# Nanobody variants against the response regulator CheB

The target is the chemotaxis response regulator CheB from Oxalobacteraceae, possibly a single domain of it.

Target sequence: MEQLQKIATPSTFTCPECQGTLWELREPQPQRFRCHTGHSFMARILGELQHEKAEDAIWAAVRALQEKEQLFASLAAKATAWLHPGAASEYTQKARQAREQAELLKRVLLA

Starting nanobody, numbered sequentially along the chain: EVQLVESGGGVVQPGGSLRLSCVASRITLSTYSIAWYRQTPGNQRDWLATIMSSGGTVYADSVKGRFTVSRDNAKNTVYLQMNSLRPEDTALYYCRDRYNGYWGQGTLVTVSS

Here is the predicted structure of the unmutated complex.
Amino acid sequence: MEQLQKIATPSTFTCPECQGTLWELREPQPQRFRCHTGHSFMARILGELQHEKAEDAIWAAVRALQEKEQLFASLAAKATAWLHPGAASEYTQKARQAREQAELLKRVLLA
Amino acid sequence: EVQLVESGGGVVQPGGSLRLSCVASRITLSTYSIAWYRQTPGNQRDWLATIMSSGGTVYADSVKGRFTVSRDNAKNTVYLQMNSLRPEDTALYYCRDRYNGYWGQGTLVTVSS
């Protein structure tokens, strides 16, 4: 922390490796960033890594929605087996909604 | 220039298995999300699976439980393990890094008796 302050200023960016604050090195060129654990990035590479972090977050959401669909499909099957048709219909709707949300996000990722 | 090269395709009987490989030049594959697609004649490419840079995986319903995507960082290679193959899996298979946007020539998988 104190050592990094001698050669850099805090930026608004977070380290894609450790999620700590990135500090912009005071060097005139090339523009570089460093976190307190020693991860260092040129600005262009940081941009590539920020893009990939955003894509990973959206893919993680797709996976979570697929798992939600599977859960509610299972609950719907159980509700049908126990002769609870109102609950079965509700669970089927929730599964469908999760699937539709995952499909929307996949259109962003696959465009 | 970055290129992704697919290999491992071939002819296999229904119920069989194949492992496809995706190797990249000039990039480290573990930095990027890598996706597998397939295409049959006259159709658009279908997304099959993605391995995230974090290592997590996501699958299309049509292949979930039969296909597994994995990565070997030491070999800079992404794999698609295809099990329980069916005739409808016959297609040209592609890997892609969406950030760089390149498509290769693909590797042909034929499932027939």

None of these binders has been made or assayed, so every structure and binding effect is a computed prediction.

## Step 1: Y59R

The Y59R variant should bind less tightly than the parent, here the starting design. Binder Tyr59, in CDR2, hydrogen-bonds through its backbone to target Gln66. With arginine, no reliable binding pose emerges. A backbone bond could in principle survive the swap, so that contact does not explain the loss. Tyr59 stays.

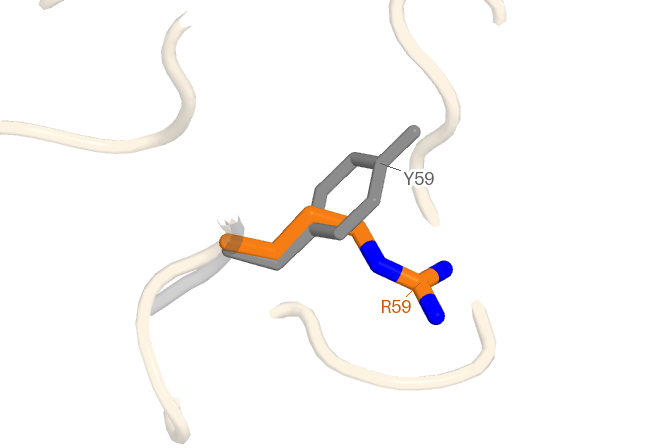
Y59R, with no target residue near enough to draw; close-ups show old side chains in gray, new ones in orange and target residues in blue. Throughout, dashed lines are the polar contacts of just the one model drawn; only those that persist from model to model count as bonds in the text.

## Step 2: T57Y

The prediction for T57Y is essentially unaltered binding. Binder Thr57, in CDR2, only grazes target Arg63, and the larger tyrosine does no more. Binder Ser54 gains a side-chain hydrogen bond to target Asp56, without evident benefit. The parent is unchanged.

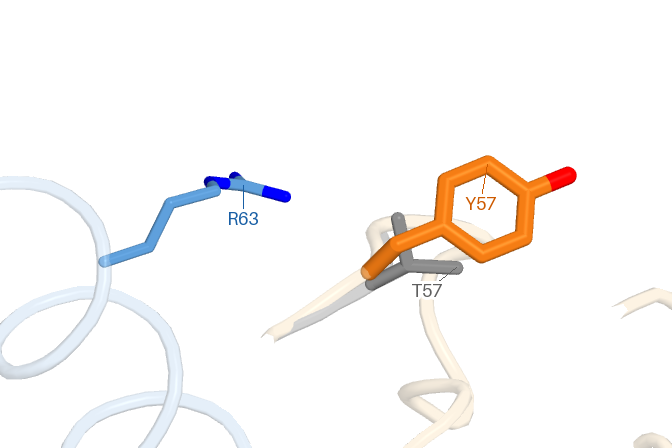
T57Y beside target Arg63.

## Step 3: T31Y

T31Y is modeled next, and it appears to leave binding about the same. In CDR1, binder Thr31 brushes target Leu49 and Glu52, whereas tyrosine packs against Leu49. An aromatic ring suits a leucine neighbor, but this contact seems to add little. The swap is not adopted here.

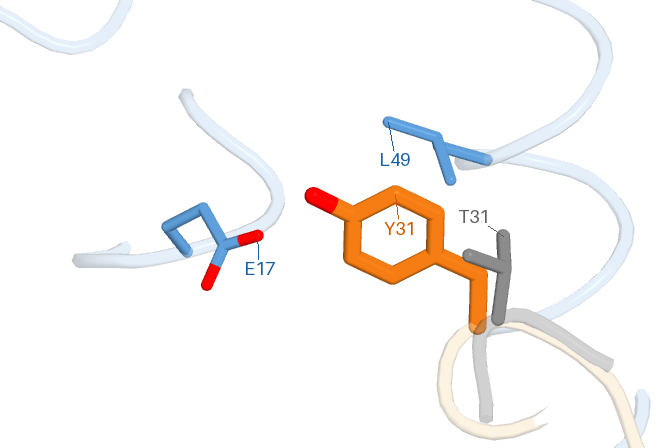
T31Y with target Glu17 and Leu49.

## Step 4: R98Y

In the R98Y variant, predicted recognition of the target is far poorer. Binder Arg98, in CDR3, forms a salt bridge with target Glu55, hydrogen-bonds to the backbone of Val108 and Leu109, and rests against Leu109. The tyrosine variant has no dependable pose. Its rigid ring may fit badly where a flexible side chain can reach the target backbone. Arg98 remains.

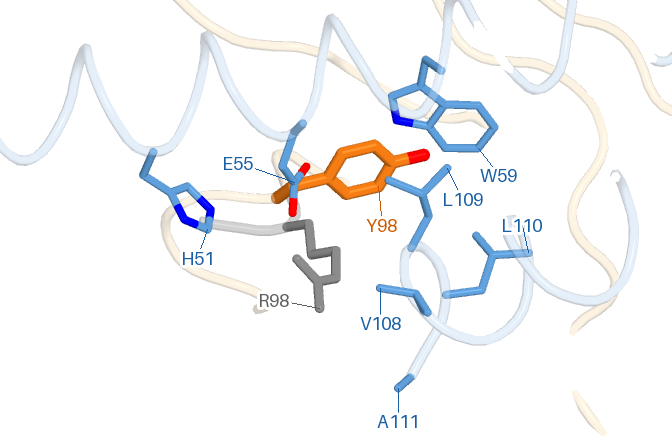
R98Y laid onto the parent's pose, with target His51, Glu55, Trp59 and Val108 to Ala111.

## Step 5: T31Y/Y32R/S33N

After T31Y/Y32R/S33N, the binder is expected to bind tighter. All three swaps lie in CDR1, and Tyr31 again packs against target Leu49. Binder Tyr32 hydrogen-bonds to target Glu48 and leans on Glu52, whereas Arg32 forms salt bridges with both, a natural match for this acidic patch.

Binder Asn33 keeps the backbone bond to target Glu52 and gives up serine's bond to Asp56. It adds bonds to the side chain and backbone of Glu52, and packs against Asp56 and Trp59. Binder Ser54 also gains its side-chain bond to Asp56. Since T31Y alone changes little, the gain probably comes from positions 32 and 33, which this step cannot separate. The variant becomes the parent.

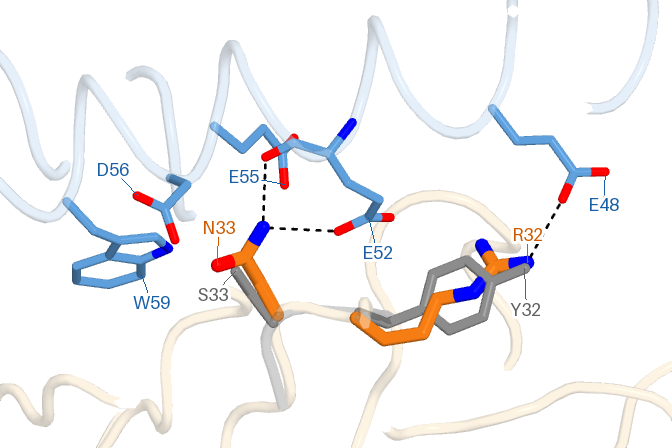
Y32R and S33N with target Glu48, Glu52, Glu55, Asp56 and Trp59.

## Step 6: R32Q/M52Y/Y59Q

The R32Q/M52Y/Y59Q variant should bind far less tightly than the parent, and it cannot be placed with confidence. Neutral glutamine cannot reproduce binder Arg32's salt bridges to target Glu48 and Glu52. Tyrosine may crowd the spot where binder Met52, in CDR2, lies against target Asp56, Trp59 and Ala60. Binder Tyr59, the partner of target Gln66, changes too, so no single swap can be blamed. All three are dropped.

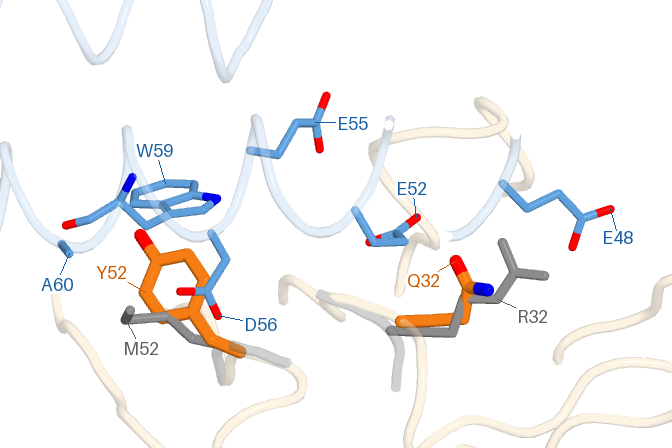
R32Q and M52Y laid onto the parent's pose, with target Glu48, Glu52, Glu55, Asp56, Trp59 and Ala60.

## Step 7: R98N

The prediction for R98N is improved binding. Binder Asn98 keeps a hydrogen bond to the backbone of target Leu109, but gives up arginine's salt bridge to Glu55, its bond to Val108 and its packing on Leu109. These losses do not explain a gain. Taken with R98Y, the result suggests that positive charge is dispensable here and that a compact polar side chain fits better than a ring. Asn98 is carried forward.

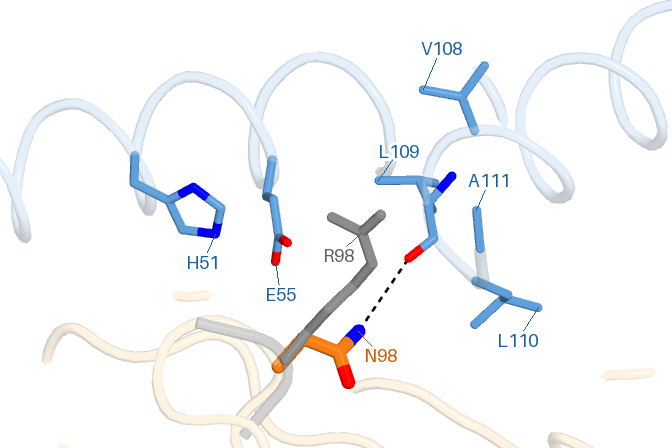
R98N with target His51, Glu55 and Val108 to Ala111.

## Step 8: Y31S/R32S/N33A

Y31S/R32S/N33A appears in the model to impair binding severely, leaving no credible pose. The three smaller side chains strip CDR1 of Tyr31's packing on target Leu49, Arg32's salt bridges to Glu48 and Glu52, and Asn33's side-chain bonds to Glu52. Losing the polar network is a plausible cause, though the individual effects are unresolved. The parent stands.

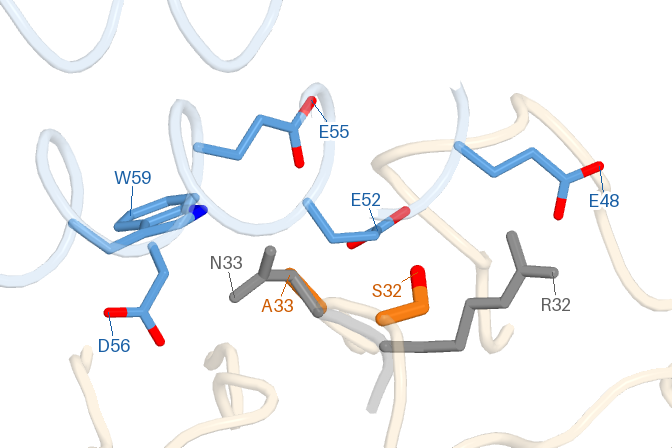
R32S and N33A laid onto the parent's pose, with target Glu48, Glu52, Glu55, Asp56 and Trp59.

## Step 9: S54R

In the S54R variant, computed recognition is poorer. Binder Ser54, in CDR2, hydrogen-bonds to target Asp56 through both backbone and hydroxyl. Arginine keeps the backbone bond, lies against Asp56 and reaches the backbone of target Pro16, but forms no salt bridge. A short hydroxyl seems better placed for this aspartate than a long, positive side chain. Ser54 is retained.

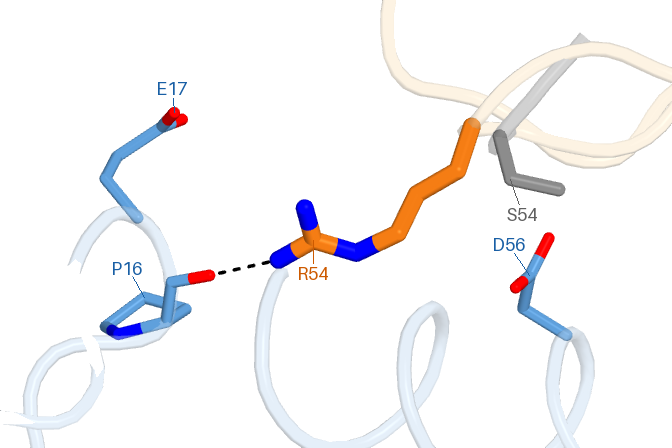
S54R with target Pro16, Glu17 and Asp56.

## Step 10: M52L

After M52L, the binder is predicted to bind much more loosely. Binder Met52 packs against target Asp56, Trp59 and Ala60, while the leucine variant yields no trustworthy pose. Both residues are hydrophobic and similar in size, so shape probably matters: unbranched methionine can bend along a helix surface in ways leucine cannot. Met52 stays.

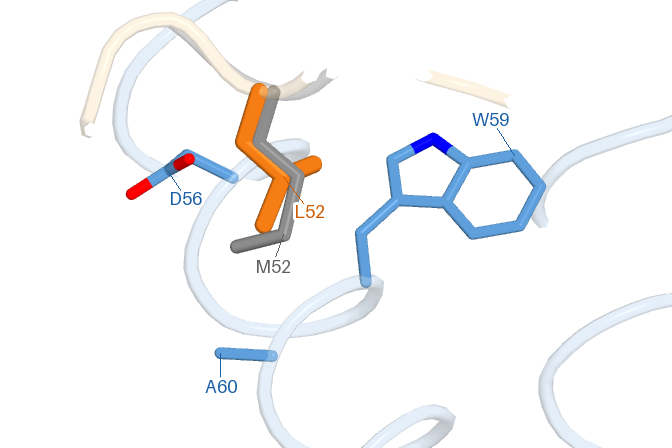
M52L with target Asp56, Trp59 and Ala60.

## Step 11: D97N

The D97N variant should bind more tightly than the parent. Binder Asp97, in CDR3, holds a negative charge close to target Glu52. Asparagine has nearly the same shape, but is neutral and donates a hydrogen bond to that glutamate. Turning a repulsion into an attraction likely accounts for the gain. This variant is the new parent.

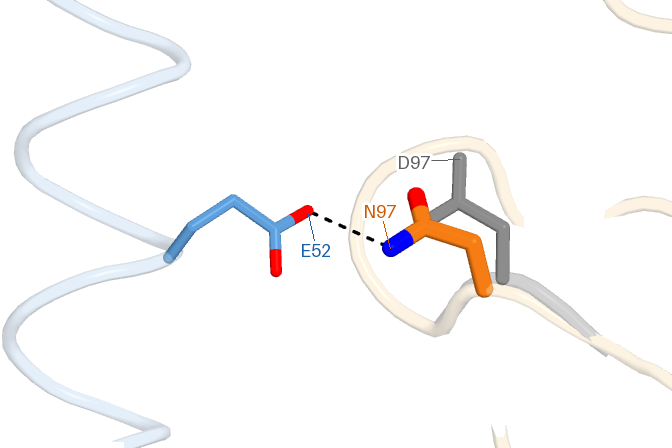
D97N beside target Glu52.

## Step 12: N33Y/T50E/N97Y

The prediction for N33Y/T50E/N97Y is greatly impaired binding, with no reliable pose. Binder Asn33 and Asn97 both hydrogen-bond to target Glu52, and two tyrosines may be too bulky to take over. Binder Thr50, in CDR2, packs against target Trp59, where glutamate would bring another negative charge toward an acidic helix. Any of these could contribute, and none is kept.

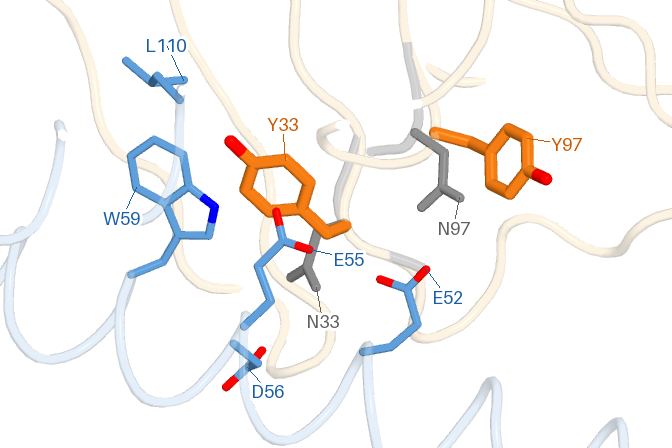
N33Y and N97Y laid onto the parent's pose, with target Glu52, Glu55, Asp56, Trp59 and Leu110.

## Step 13: Y31G

Y31G, when modeled, appears to leave binding largely unaffected. Binder Tyr31's packing on target Leu49 gives way to glancing contact with Leu49 and Glu52. In agreement with step 3, the ring seems to contribute little. With no gain from the swap, the parent keeps Tyr31.

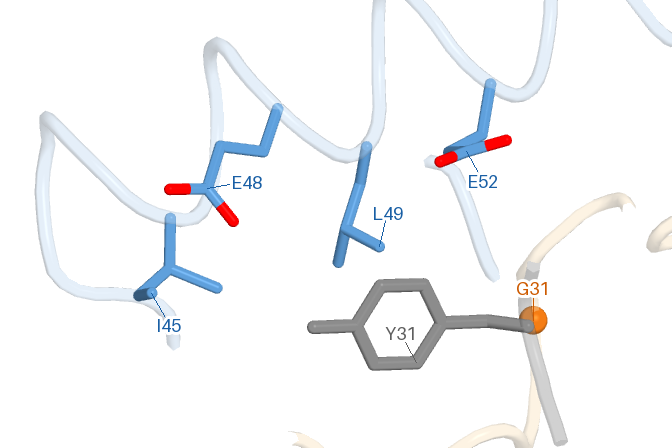
Y31G with target Ile45, Glu48, Leu49 and Glu52.

## Step 14: Y31S/G56T/Y99S

In the Y31S/G56T/Y99S variant, predicted recognition is far poorer. Binder Ser31 only skims target Glu17, Leu49 and Glu52. In CDR2, Thr56 packs against target Arg63, which glycine hardly reaches. In CDR3, Ser99 hydrogen-bonds to target Glu52 but loses tyrosine's packing on Glu48 and His51. Two bonds to target Asp56 also disappear, from the binder's Ser53 backbone and Ser54 side chain.

Because position 31 tolerates even glycine, suspicion falls on the missing Tyr99 ring or a CDR2 shift caused by Thr56. Neither is isolated, and the parent is unchanged.

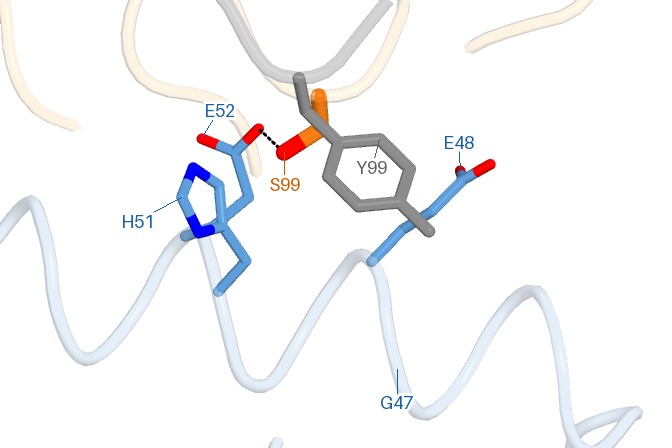
Y99S with target Gly47, Glu48, His51 and Glu52.

## Step 15: N33S

After N33S, the binder is expected to bind more loosely. Binder Ser33 still hydrogen-bonds to target Glu52 and adds a bond to Glu55. However, it loses asparagine's bond to the Glu52 backbone and its packing against Glu55. The longer amide apparently fits better, which supports a role for Asn33 in the gain at step 5. Asn33 remains.

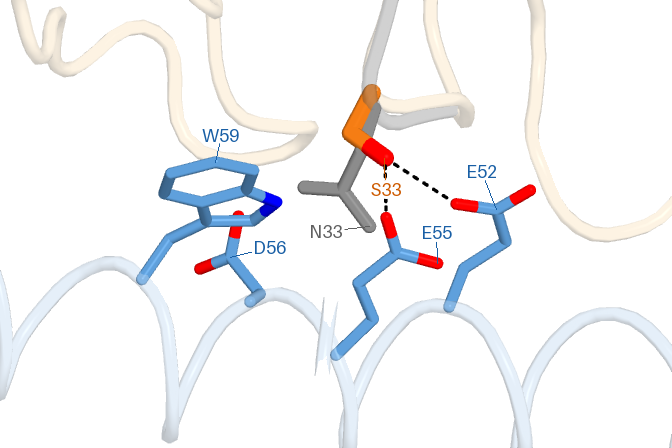
N33S with target Glu52, Glu55, Asp56 and Trp59.

## Step 16: Y31T/M52L/T57E

The Y31T/M52L/T57E variant should bind less tightly than the parent. Binder Thr31 makes only light contact with target Leu49 and Glu52, and Glu57, like threonine, merely grazes target Arg63. Binder Leu52 packs against target Asp56 and Trp59 but no longer Ala60, and binder Asn98 loses its bond to the Leu109 backbone.

M52L is the likeliest cause, given step 10. This time the variant has a pose and the predicted loss is milder, a difference the contacts do not explain. The swaps are not adopted.

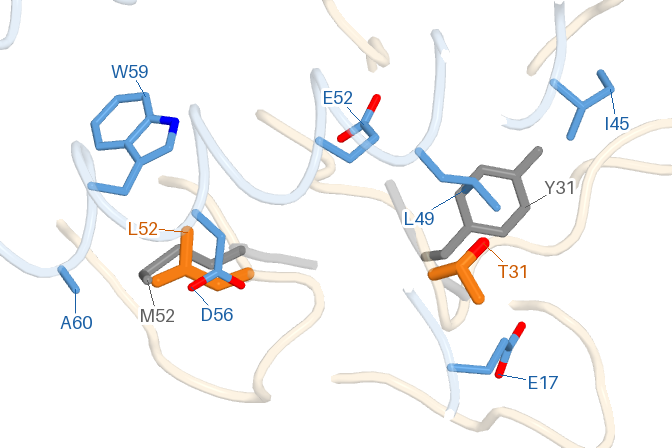
Y31T and M52L with target Glu17, Ile45, Leu49, Glu52, Asp56, Trp59 and Ala60.

## The final design

The best design comes from step 11 and carries T31Y/Y32R/S33N/D97N/R98N. It is predicted to bind far better than the starting nanobody, with moderate confidence in the modeled interface.

Final sequence: EVQLVESGGGVVQPGGSLRLSCVASRITLSYRNIAWYRQTPGNQRDWLATIMSSGGTVYADSVKGRFTVSRDNAKNTVYLQMNSLRPEDTALYYCRNNYNGYWGQGTLVTVSS

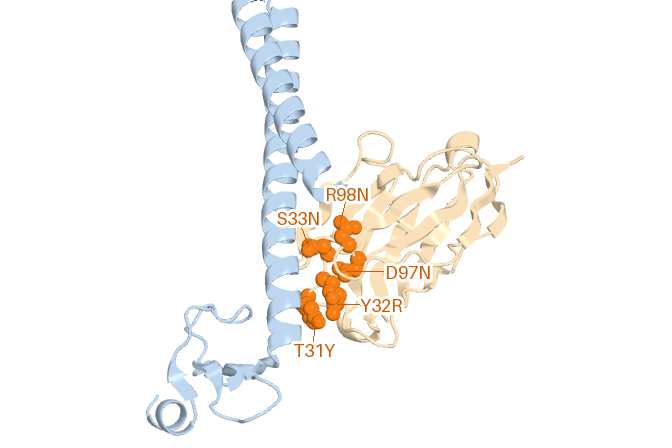
The whole final complex, with the target in pale blue, the binder in pale orange and side chains that differ from the start as orange spheres.

## What the target wants

The predictions favor hydrogen-bond donors facing the target's acidic helix. Target Glu52 is the hub, engaged by binder Arg32, Asn33 and Asn97, with Arg32 also pairing with Glu48. Single swaps support asparagine at binder positions 33, 97 and 98. In the final model, Asn98 bonds to both target Glu55 and the Leu109 backbone. Target Asp56 is served by the short hydroxyls of binder Ser53 and Ser54.

For packing, the models favor flexible methionine at binder position 52, against target Trp59 and Ala60. Tyrosine is preferred to arginine at 59, and may matter at 99. Binder framework residues Tyr37 and Trp47 cover target Leu110, with Trp47 also on Trp59 and Lys106, and binder Asp61 pairs with target Arg99, though none of these three was varied. Binder positions 31 and 57 appear tolerant.

The predictions argue against negative charge beside target Glu52, leucine at binder position 52, tyrosine at 98 and shrinking the CDR1 side chains together. They also discourage adding arginine merely because an acid is nearby: it belongs to an improved variant at 32, but loses to smaller neutral donors at 54 and 98.